# A minibinder against a carrier domain-containing protein

The surface this binder covered was mostly helical: a stretch of leucine, isoleucine and methionine side chains with charged residues at its edges. It belonged to our target, a carrier domain-containing protein.

Here is the target: MIEDRDFLMRQIKQMIQNLGKILDRNTLRELLALSEDDMSNEELDSLYLMGQVDIIAAEKQLTPQHLSVDLGIDIDRLEDLFKGQAFLTEPEATNVQSFLETHDNSEPT

And here is the 76-residue starting minibinder: SDPIYEGSLSILNMVQDIYDDIVNGADKKDILKKIDKALKLLKKVYKKVDPDSQDGKILRSLGKILNVERVIVINQ

Folding the sequences together gives this model.
């Protein structure tokens, strides 16, 4: 069934997102060696960025409501993005990168 | 019955199990054995599909993920 193949592709995207949690962006791109026919660099970057959001949210115990406000992304769409069912638009990716930079700025000890 | 879907799902489940082993720090040799088993199954299933189909794309993507997992484990 076509729905079964769509399910498998969504699970593959979630797995790529998970790999992005343990690899940096450039290493992920190099190792996957994706052609544009399989997945674009923009789609790969979206999976990577949402993996980084997931890490920060877990570490800082941020609620989905908090993420929705900070990212400017409605909660239902956030769920789709985390599940690999959608990809960040360019403006959304910019907002996510700003969010990540804010949370990467550790105060000096 | 859909043996291509069932094969692809089985490989996906192996990919997920291997990822869990990596993040949990399982024994390197045990992880590499699982990767080899998954790649053997992938090769078997891939012989039965049209490489230009969605099934072909799914299987190539799973193979790329398995190769990434292999590189992670080798470099541990």
């Amino acid at each position: 069934m076509i729905e079964d193949r769509d399910f498998l592709m969504r699970q593959i995207k979630q797995m790529i997102q998970n790999l992005g949690k343990i690899l940096d962006r450039n290493t992920l791109r190099e190792l996957l060696a994706l052609s544009e026919d399989d997945m674009s660099n923009e789609e790969l970057d979206s999976l990577y960025l949402m993996g980084q959001v997931d890490i920060i949210a877990a570490e800082k115990q941020l609620t989905p409501q908090h993420l929705s406000v900070d990212l400017g992304i409605d909660i239902d769409r956030l769920e789709d993005l985390f599940k690999g069912q959608a990809f960040l638009t360019e403006p959304e990716a910019t907002n996510v990168q700003s969010f990540l930079e804010t949370h990467d700025n550790s105060e000096p000890t | 019955s859909d043996p291509i879907y069932e094969g692809s799902l089985s490989i996906l489940n192996m990919v997920q199990d291997i990822y869990d082993d990596i993040v949990n720090g399982a024994d390197k040799k045990d992880i590499l054995k699982k990767i080899d088993k998954a790649l053997k199954l992938l090769k078997k299933v891939y012989k039965k599909v049209d490489p230009d189909s969605q099934d072909g794309k799914i299987l190539r993507s799973l193979g790329k993920i398995l190769n990434v997992e292999r590189v992670i484990v080798i470099n541990q």

The binder lay against that surface with its first and third helices. Every structure and change in binding I describe was computed, and none was measured. Each mutant was compared with its parent, the best design up to that point.

## The charged edges and helix 3

I'd flag the first mutant, I4E/I22V/D55Q, as probably indistinguishable from its parent in predicted binding. In helix 3, the binder's Asp55 had formed a salt bridge with target Arg5, which the neutral glutamine only grazed. Binder Asp2 lost its bridge to Arg5 too, while positions 4 and 22 in helix 1 stayed marginal. Apparently those bridges were dispensable.

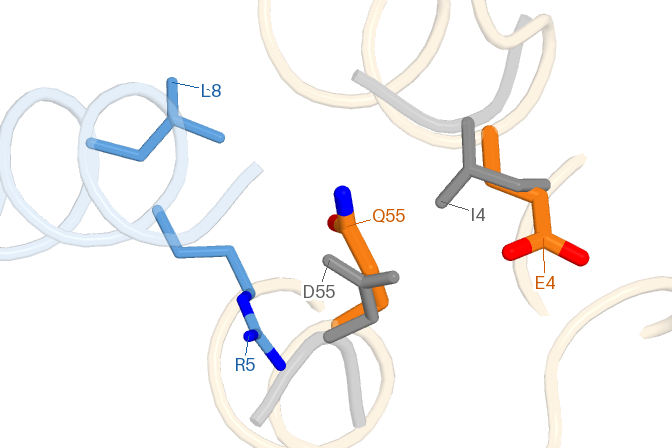
D55Q and I4E near target Arg5 and Leu8, with old side chains gray, new ones orange and target residues blue. Dashes in these pictures mark polar contacts in a single prediction; a bond that most other predictions lack is treated as absent in the text.

With K57R, the modelled hold on the target was essentially unchanged. The binder's Lys57 had rested against target Asp38 and hydrogen-bonded to its backbone. Arginine only brushed target Asp37 and Asp38, but kept a positive charge near that acidic loop.

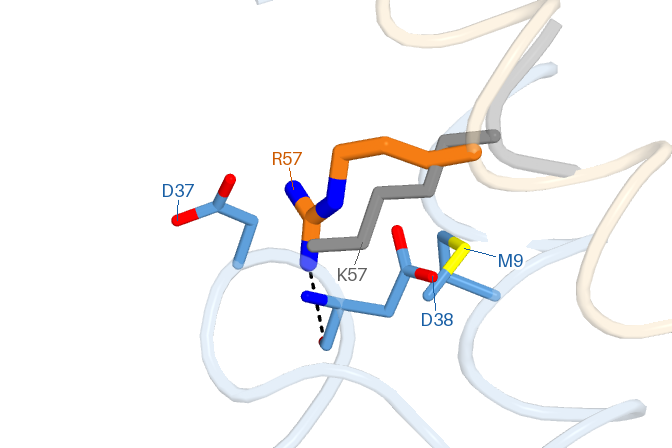
K57R beside target Met9, Asp37 and Asp38.

The predicted consequence of K57L/I65M/E69I was weakened binding. Binder Leu57 traded the Asp38 hydrogen bond for contact with target Met9, Met65 added target Ile12, and Ile69 settled against target Leu19. Binder Gln16 also lost its hydrogen bond to target Gln11. Perhaps the added hydrophobic contact could not repay the polar losses.

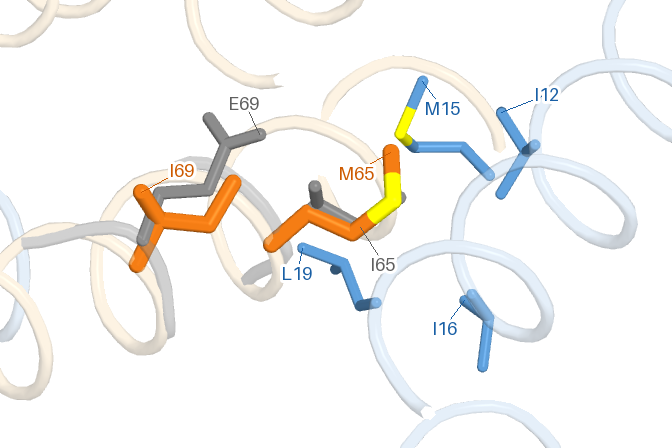
I65M and E69I near target Ile12, Met15, Ile16 and Leu19, with the old binder laid onto the new pose.

I'd call I4W/I65L/V68F a loser for predicted binding. The tryptophan reached target Arg5 and Leu8, the leucine exchanged target Leu19 for Ile12, and the phenylalanine added target Leu28. Meanwhile, binder Asp2 lost its salt bridge and binder Leu9 its packing against target Leu8. I couldn't blame any one mutation.

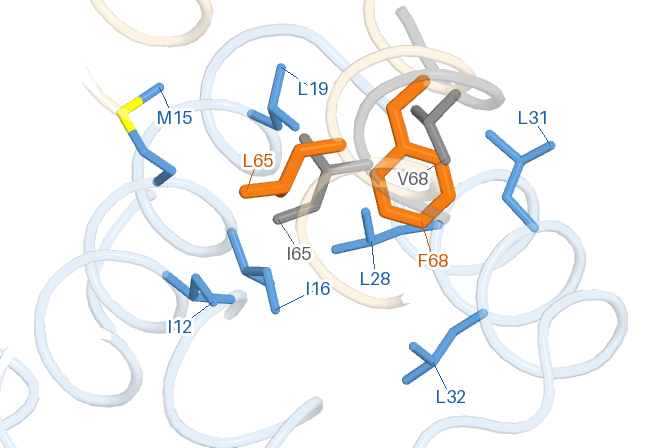
V68F and I65L among target Ile12, Met15, Ile16, Leu19, Leu28, Leu31 and Leu32.

## Helix 1 and the binder's amino terminus

Y5F/Y19F/Q54E came out as probably no different from the parent in computed binding. Binder Phe5 still lay against target Asp4 and Leu8, and Glu54 against target Arg5. Lacking a hydroxyl, binder Phe19 gave up a hydrogen bond to the backbone of target Asn18 but gained target Leu19 and Ile22, possibly an even trade.

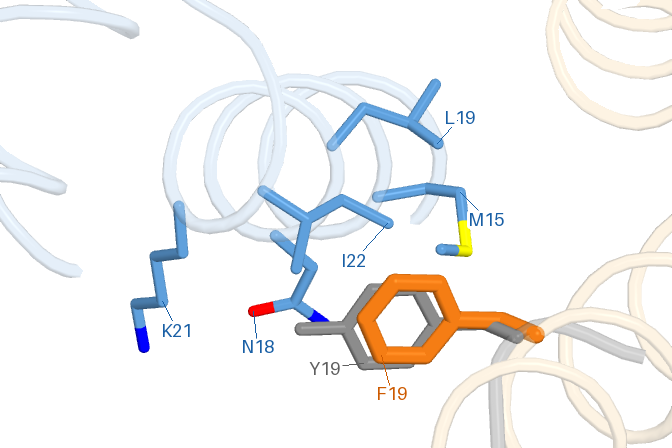
Y19F beside target Met15, Asn18, Leu19 and Ile22.

With Y5T/K64Y/V68L, the binder's predicted hold loosened. The short threonine no longer reached target Leu8. The new tyrosine met target Ser35, giving up the lysine's contact with target Leu34 and its salt bridge to Asp38, while the leucine swapped target Leu32 for Leu28. Any of those losses could have mattered.

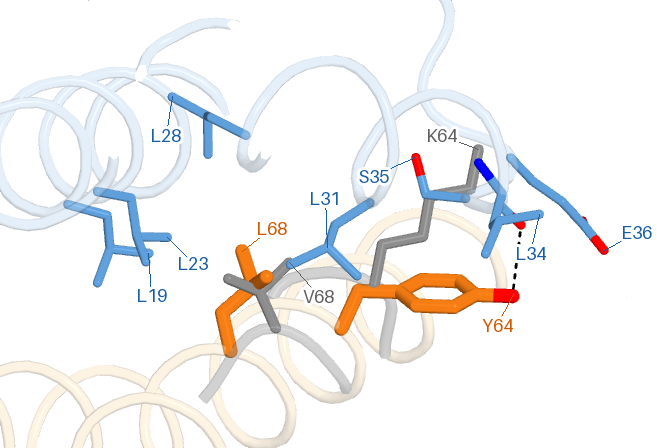
K64Y and V68L near target Leu19, Leu28, Leu31, Leu34 and Ser35.

The consequence of D2A was strengthened binding in the model, and this mutant became the parent. In the binder's opening loop, Asp2 had bridged to target Arg5 but also sat near the like charge of target Asp4. Alanine made no lasting contact, and binder Ile65 picked up target Ile12. Relief from repulsion may have outweighed the lost bridge.

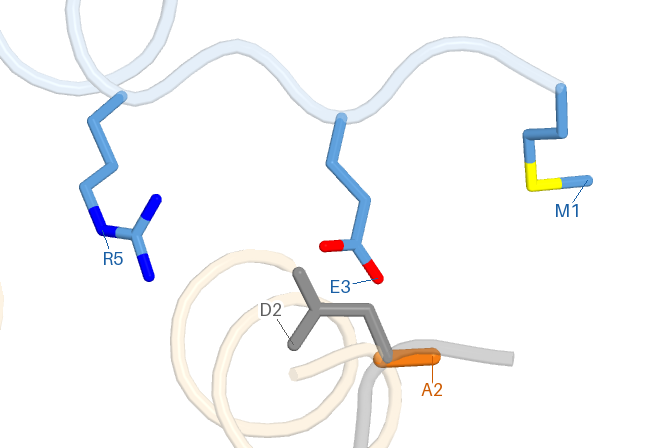
D2A near target Met1, Glu3 and Arg5.

I'd count A2D/Y5F/Q54E as a loss for predicted binding. Binder Asp2 returned to its mixed surroundings by target Asp4 and Arg5, while Phe5 and Glu54 kept their predecessors' contacts. I suspected the aspartate, since removing it alone had just helped.

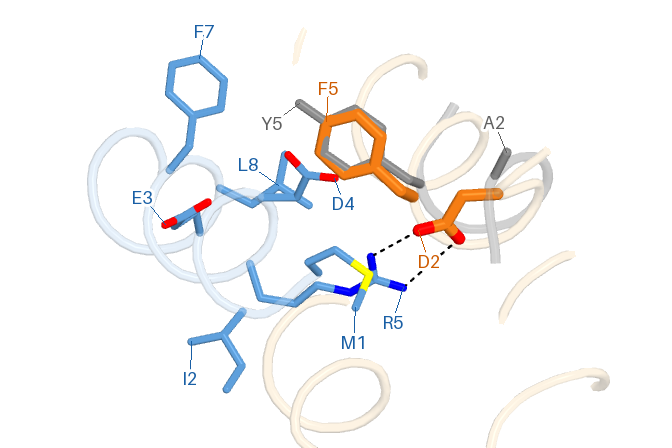
Y5F and A2D near target Asp4, Arg5, Phe7 and Leu8.

I'd flag Y5H/L9V/K57Y as probably looser than the parent in the model. Binder Tyr57 kept the hydrogen bond to the target's Asp38 backbone and added Met9. In helix 1, however, neither His5 nor Val9 held any steady contact. As with threonine at position 5, pulling away from target Leu8 was a plausible cost.

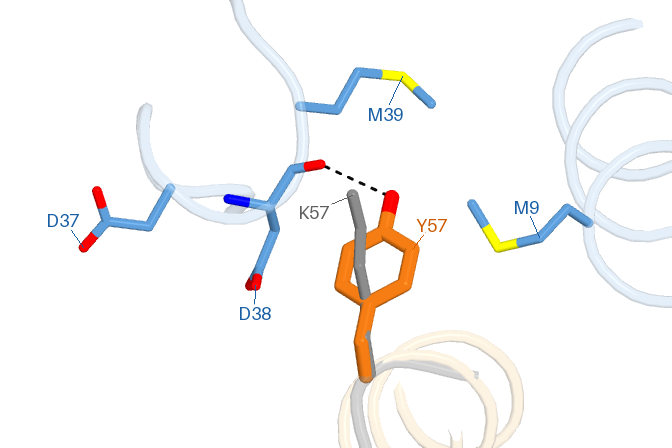
K57Y beside target Met9, Asp37, Asp38 and Met39.

## The middle of helix 3 and its surroundings

With K57R, now on the Ala2 parent, the predicted hold stayed about the same. This time arginine preserved the hydrogen bond to the backbone of target Asp38, so one long, positive donor seemed able to replace another.

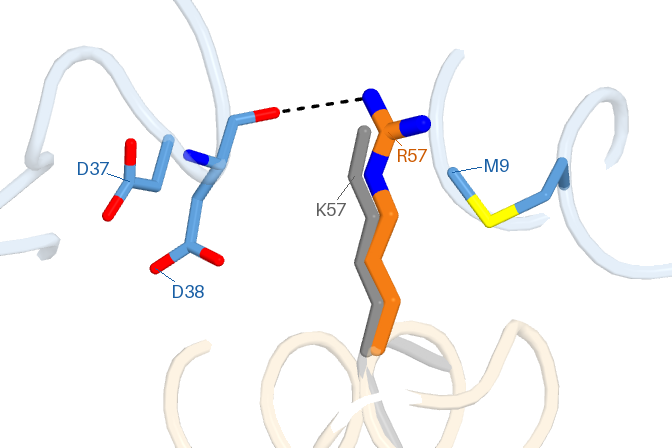
K57R near target Met9, Asp37 and Asp38.

The computed result of A2D/Y5F/S61L was stronger binding, and all three mutations were carried forward. In helix 3, the binder's small, polar Ser61 had touched only target Ile12, whereas leucine spanned target Met9, Ile12 and Leu34. Binder Asp2 regained its charged neighbours, and Phe5 kept the tyrosine's contacts. Those two had already appeared together in a losing mutant, which pointed toward the leucine.

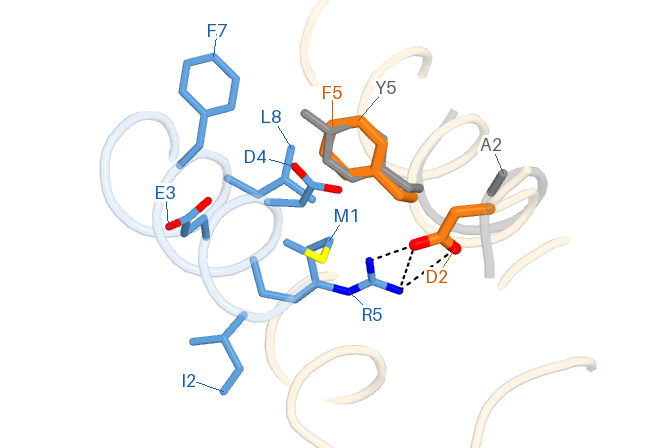
Y5F and A2D beside target Asp4, Arg5, Phe7 and Leu8.

I'd call F5Y/K57L/L61S a heavy loser for predicted binding. Binder Ser61 let go of target Met9 and Leu34. Binder Leu57 did reach Met9, but could not hydrogen-bond to target Asp38, and Tyr5 sat much as phenylalanine had. Touching Met9 from position 57 was apparently no substitute.

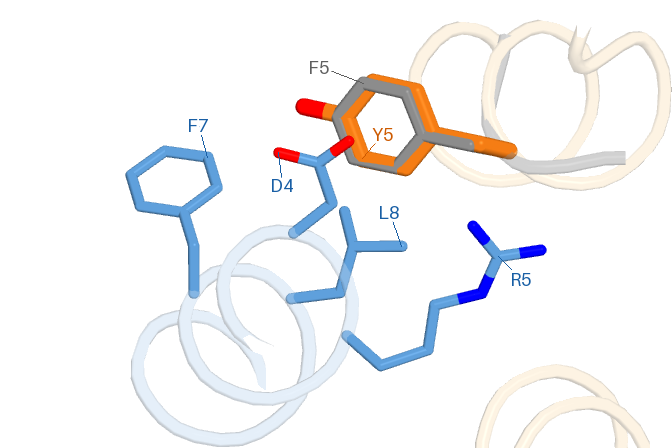
F5Y near target Asp4, Arg5, Phe7 and Leu8.

L12T/K64E/I65V registered as probably indistinguishable from the parent in modelled binding. In helix 1, Thr12 still met target Gln11. Binder Lys64 had no salt bridge in this parent, and glutamate kept its contacts with target Leu32 and Leu34, which may explain why reversing the charge was tolerated. Binder Val65 retained target Ile16 but lost Met15 and Leu19, while binder Tyr19 gained target Ile22.

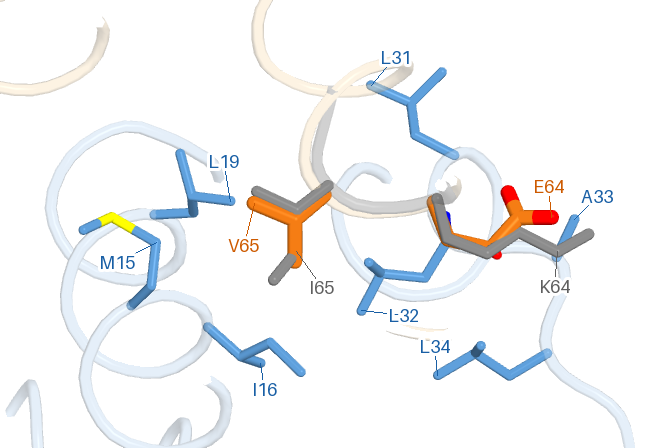
I65V and K64E near target Met15, Ile16, Leu19, Leu32 and Leu34.

With K57R on the Leu61 parent, the expected hold was again unchanged. Arginine reproduced both the lysine's packing against target Asp38 and its hydrogen bond to that backbone.

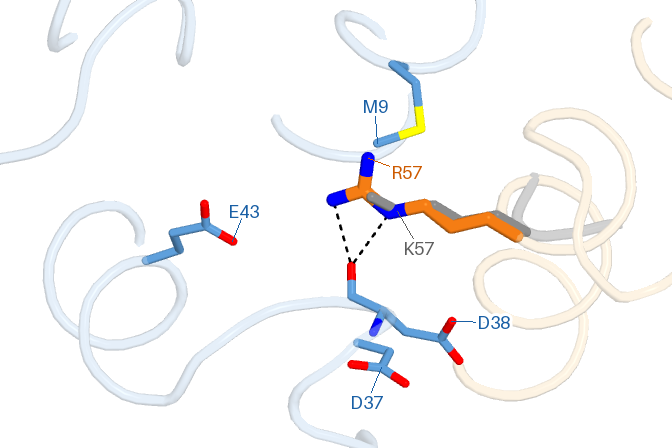
K57R beside target Met9, Asp37, Asp38 and Glu43.

The predicted consequence of L61S alone was greatly weakened binding. Serine kept target Ile12 but lost Met9 and Leu34, with no contact changes elsewhere. This isolated the leucine's contribution, and I inferred that it filled a hydrophobic space that serine was too small and polar to occupy.

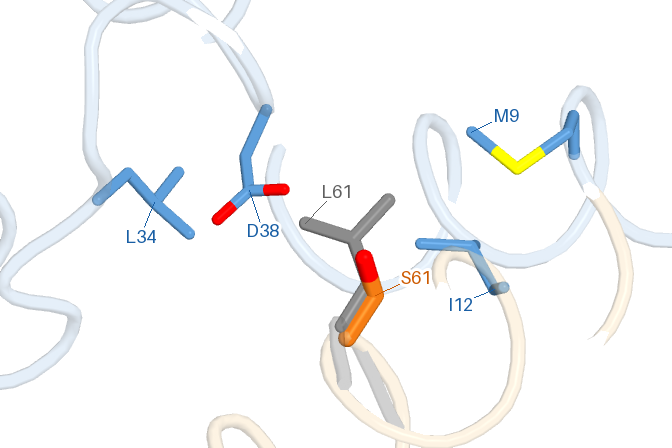
L61S among target Met9, Ile12, Leu34 and Asp38.

## Along the flanks of the hydrophobic stretch

I'd call S8E neutral for predicted binding. In helix 1, the binder's Ser8 had only skimmed target Leu8. Glutamate leaned on it and formed a salt bridge with target Arg5, yet brought no benefit, perhaps because pairing charges costs them some contact with water.

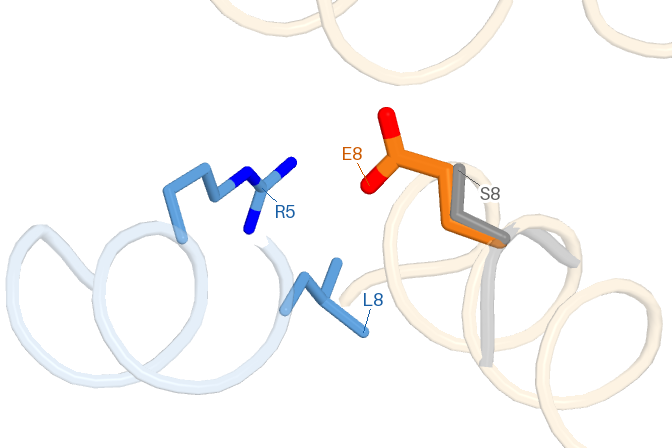
S8E beside target Arg5 and Leu8.

I'd flag F5M/L62Y/V68W as probably far looser than the parent in the model. The methionine added target Arg5, the tyrosine stayed on target Ile12, and the tryptophan gained target Ile16 and Leu23 while losing Leu32. The whole binder shifted, separating its Leu61 from target Leu34 and breaking its Lys57 hydrogen bond. The bulky rings may have pushed helix 3 out of place.

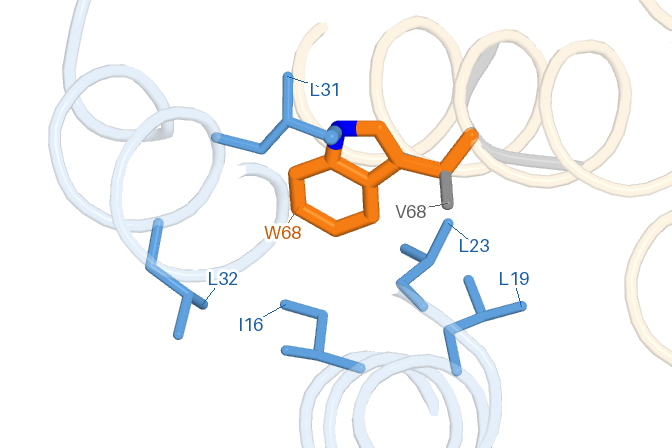
V68W near target Ile16, Leu19, Leu23, Leu31 and Leu32, with the old binder laid onto the new pose.

With Q16K, the computed hold hardly moved. Like the glutamine in helix 1, lysine hydrogen-bonded to target Gln11 and lay along target Met15, although binder Ile65 slipped off that methionine. Either long polar side chain seemed to serve.

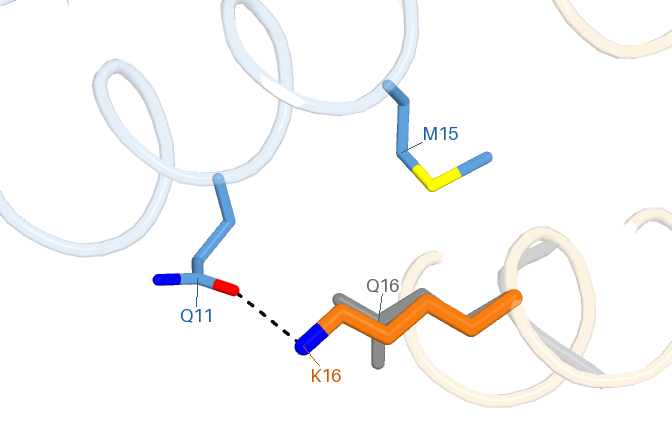
Q16K beside target Gln11 and Met15.

## The whole interface

The best design was the one produced by A2D/Y5F/S61L. Because position 2 had returned to aspartate, it differed from the start only by Y5F/S61L. Its predicted binding was far better than the starting design's, and its interface was modelled with confidence.

Here is its sequence: SDPIFEGSLSILNMVQDIYDDIVNGADKKDILKKIDKALKLLKKVYKKVDPDSQDGKILRLLGKILNVERVIVINQ

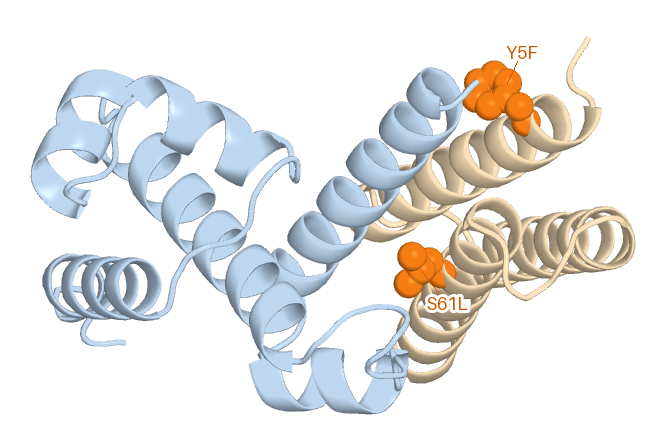
The final complex, with the target pale blue, the binder pale orange and the side chains that differ from the start as orange spheres.

So what did this target want? Above all, the predictions favored leucine at binder position 61, reaching target Met9, Ile12 and Leu34. Around it, the binder's aliphatic Ile58, Leu62, Ile65, Val68 and Ile72 covered the hydrophobic stretch. On helix 1, phenylalanine or tyrosine suited position 5, against target Leu8, and position 19, against target Met15.

Among the polar positions, the predictions accepted lysine or arginine at binder position 57, near target Asp38, and glutamine or lysine at 16, near target Gln11. Salt bridges to target Arg5 brought no evident gain. Alanine beat aspartate at binder position 2, though it was never tried alongside Leu61.

The clearest thing to avoid was serine at 61. The predictions also went against mutants with threonine, histidine or methionine at 5, leucine at 57, tyrosine at 62, or larger side chains at 68, but those mutations always came with others, so their individual costs remained uncertain.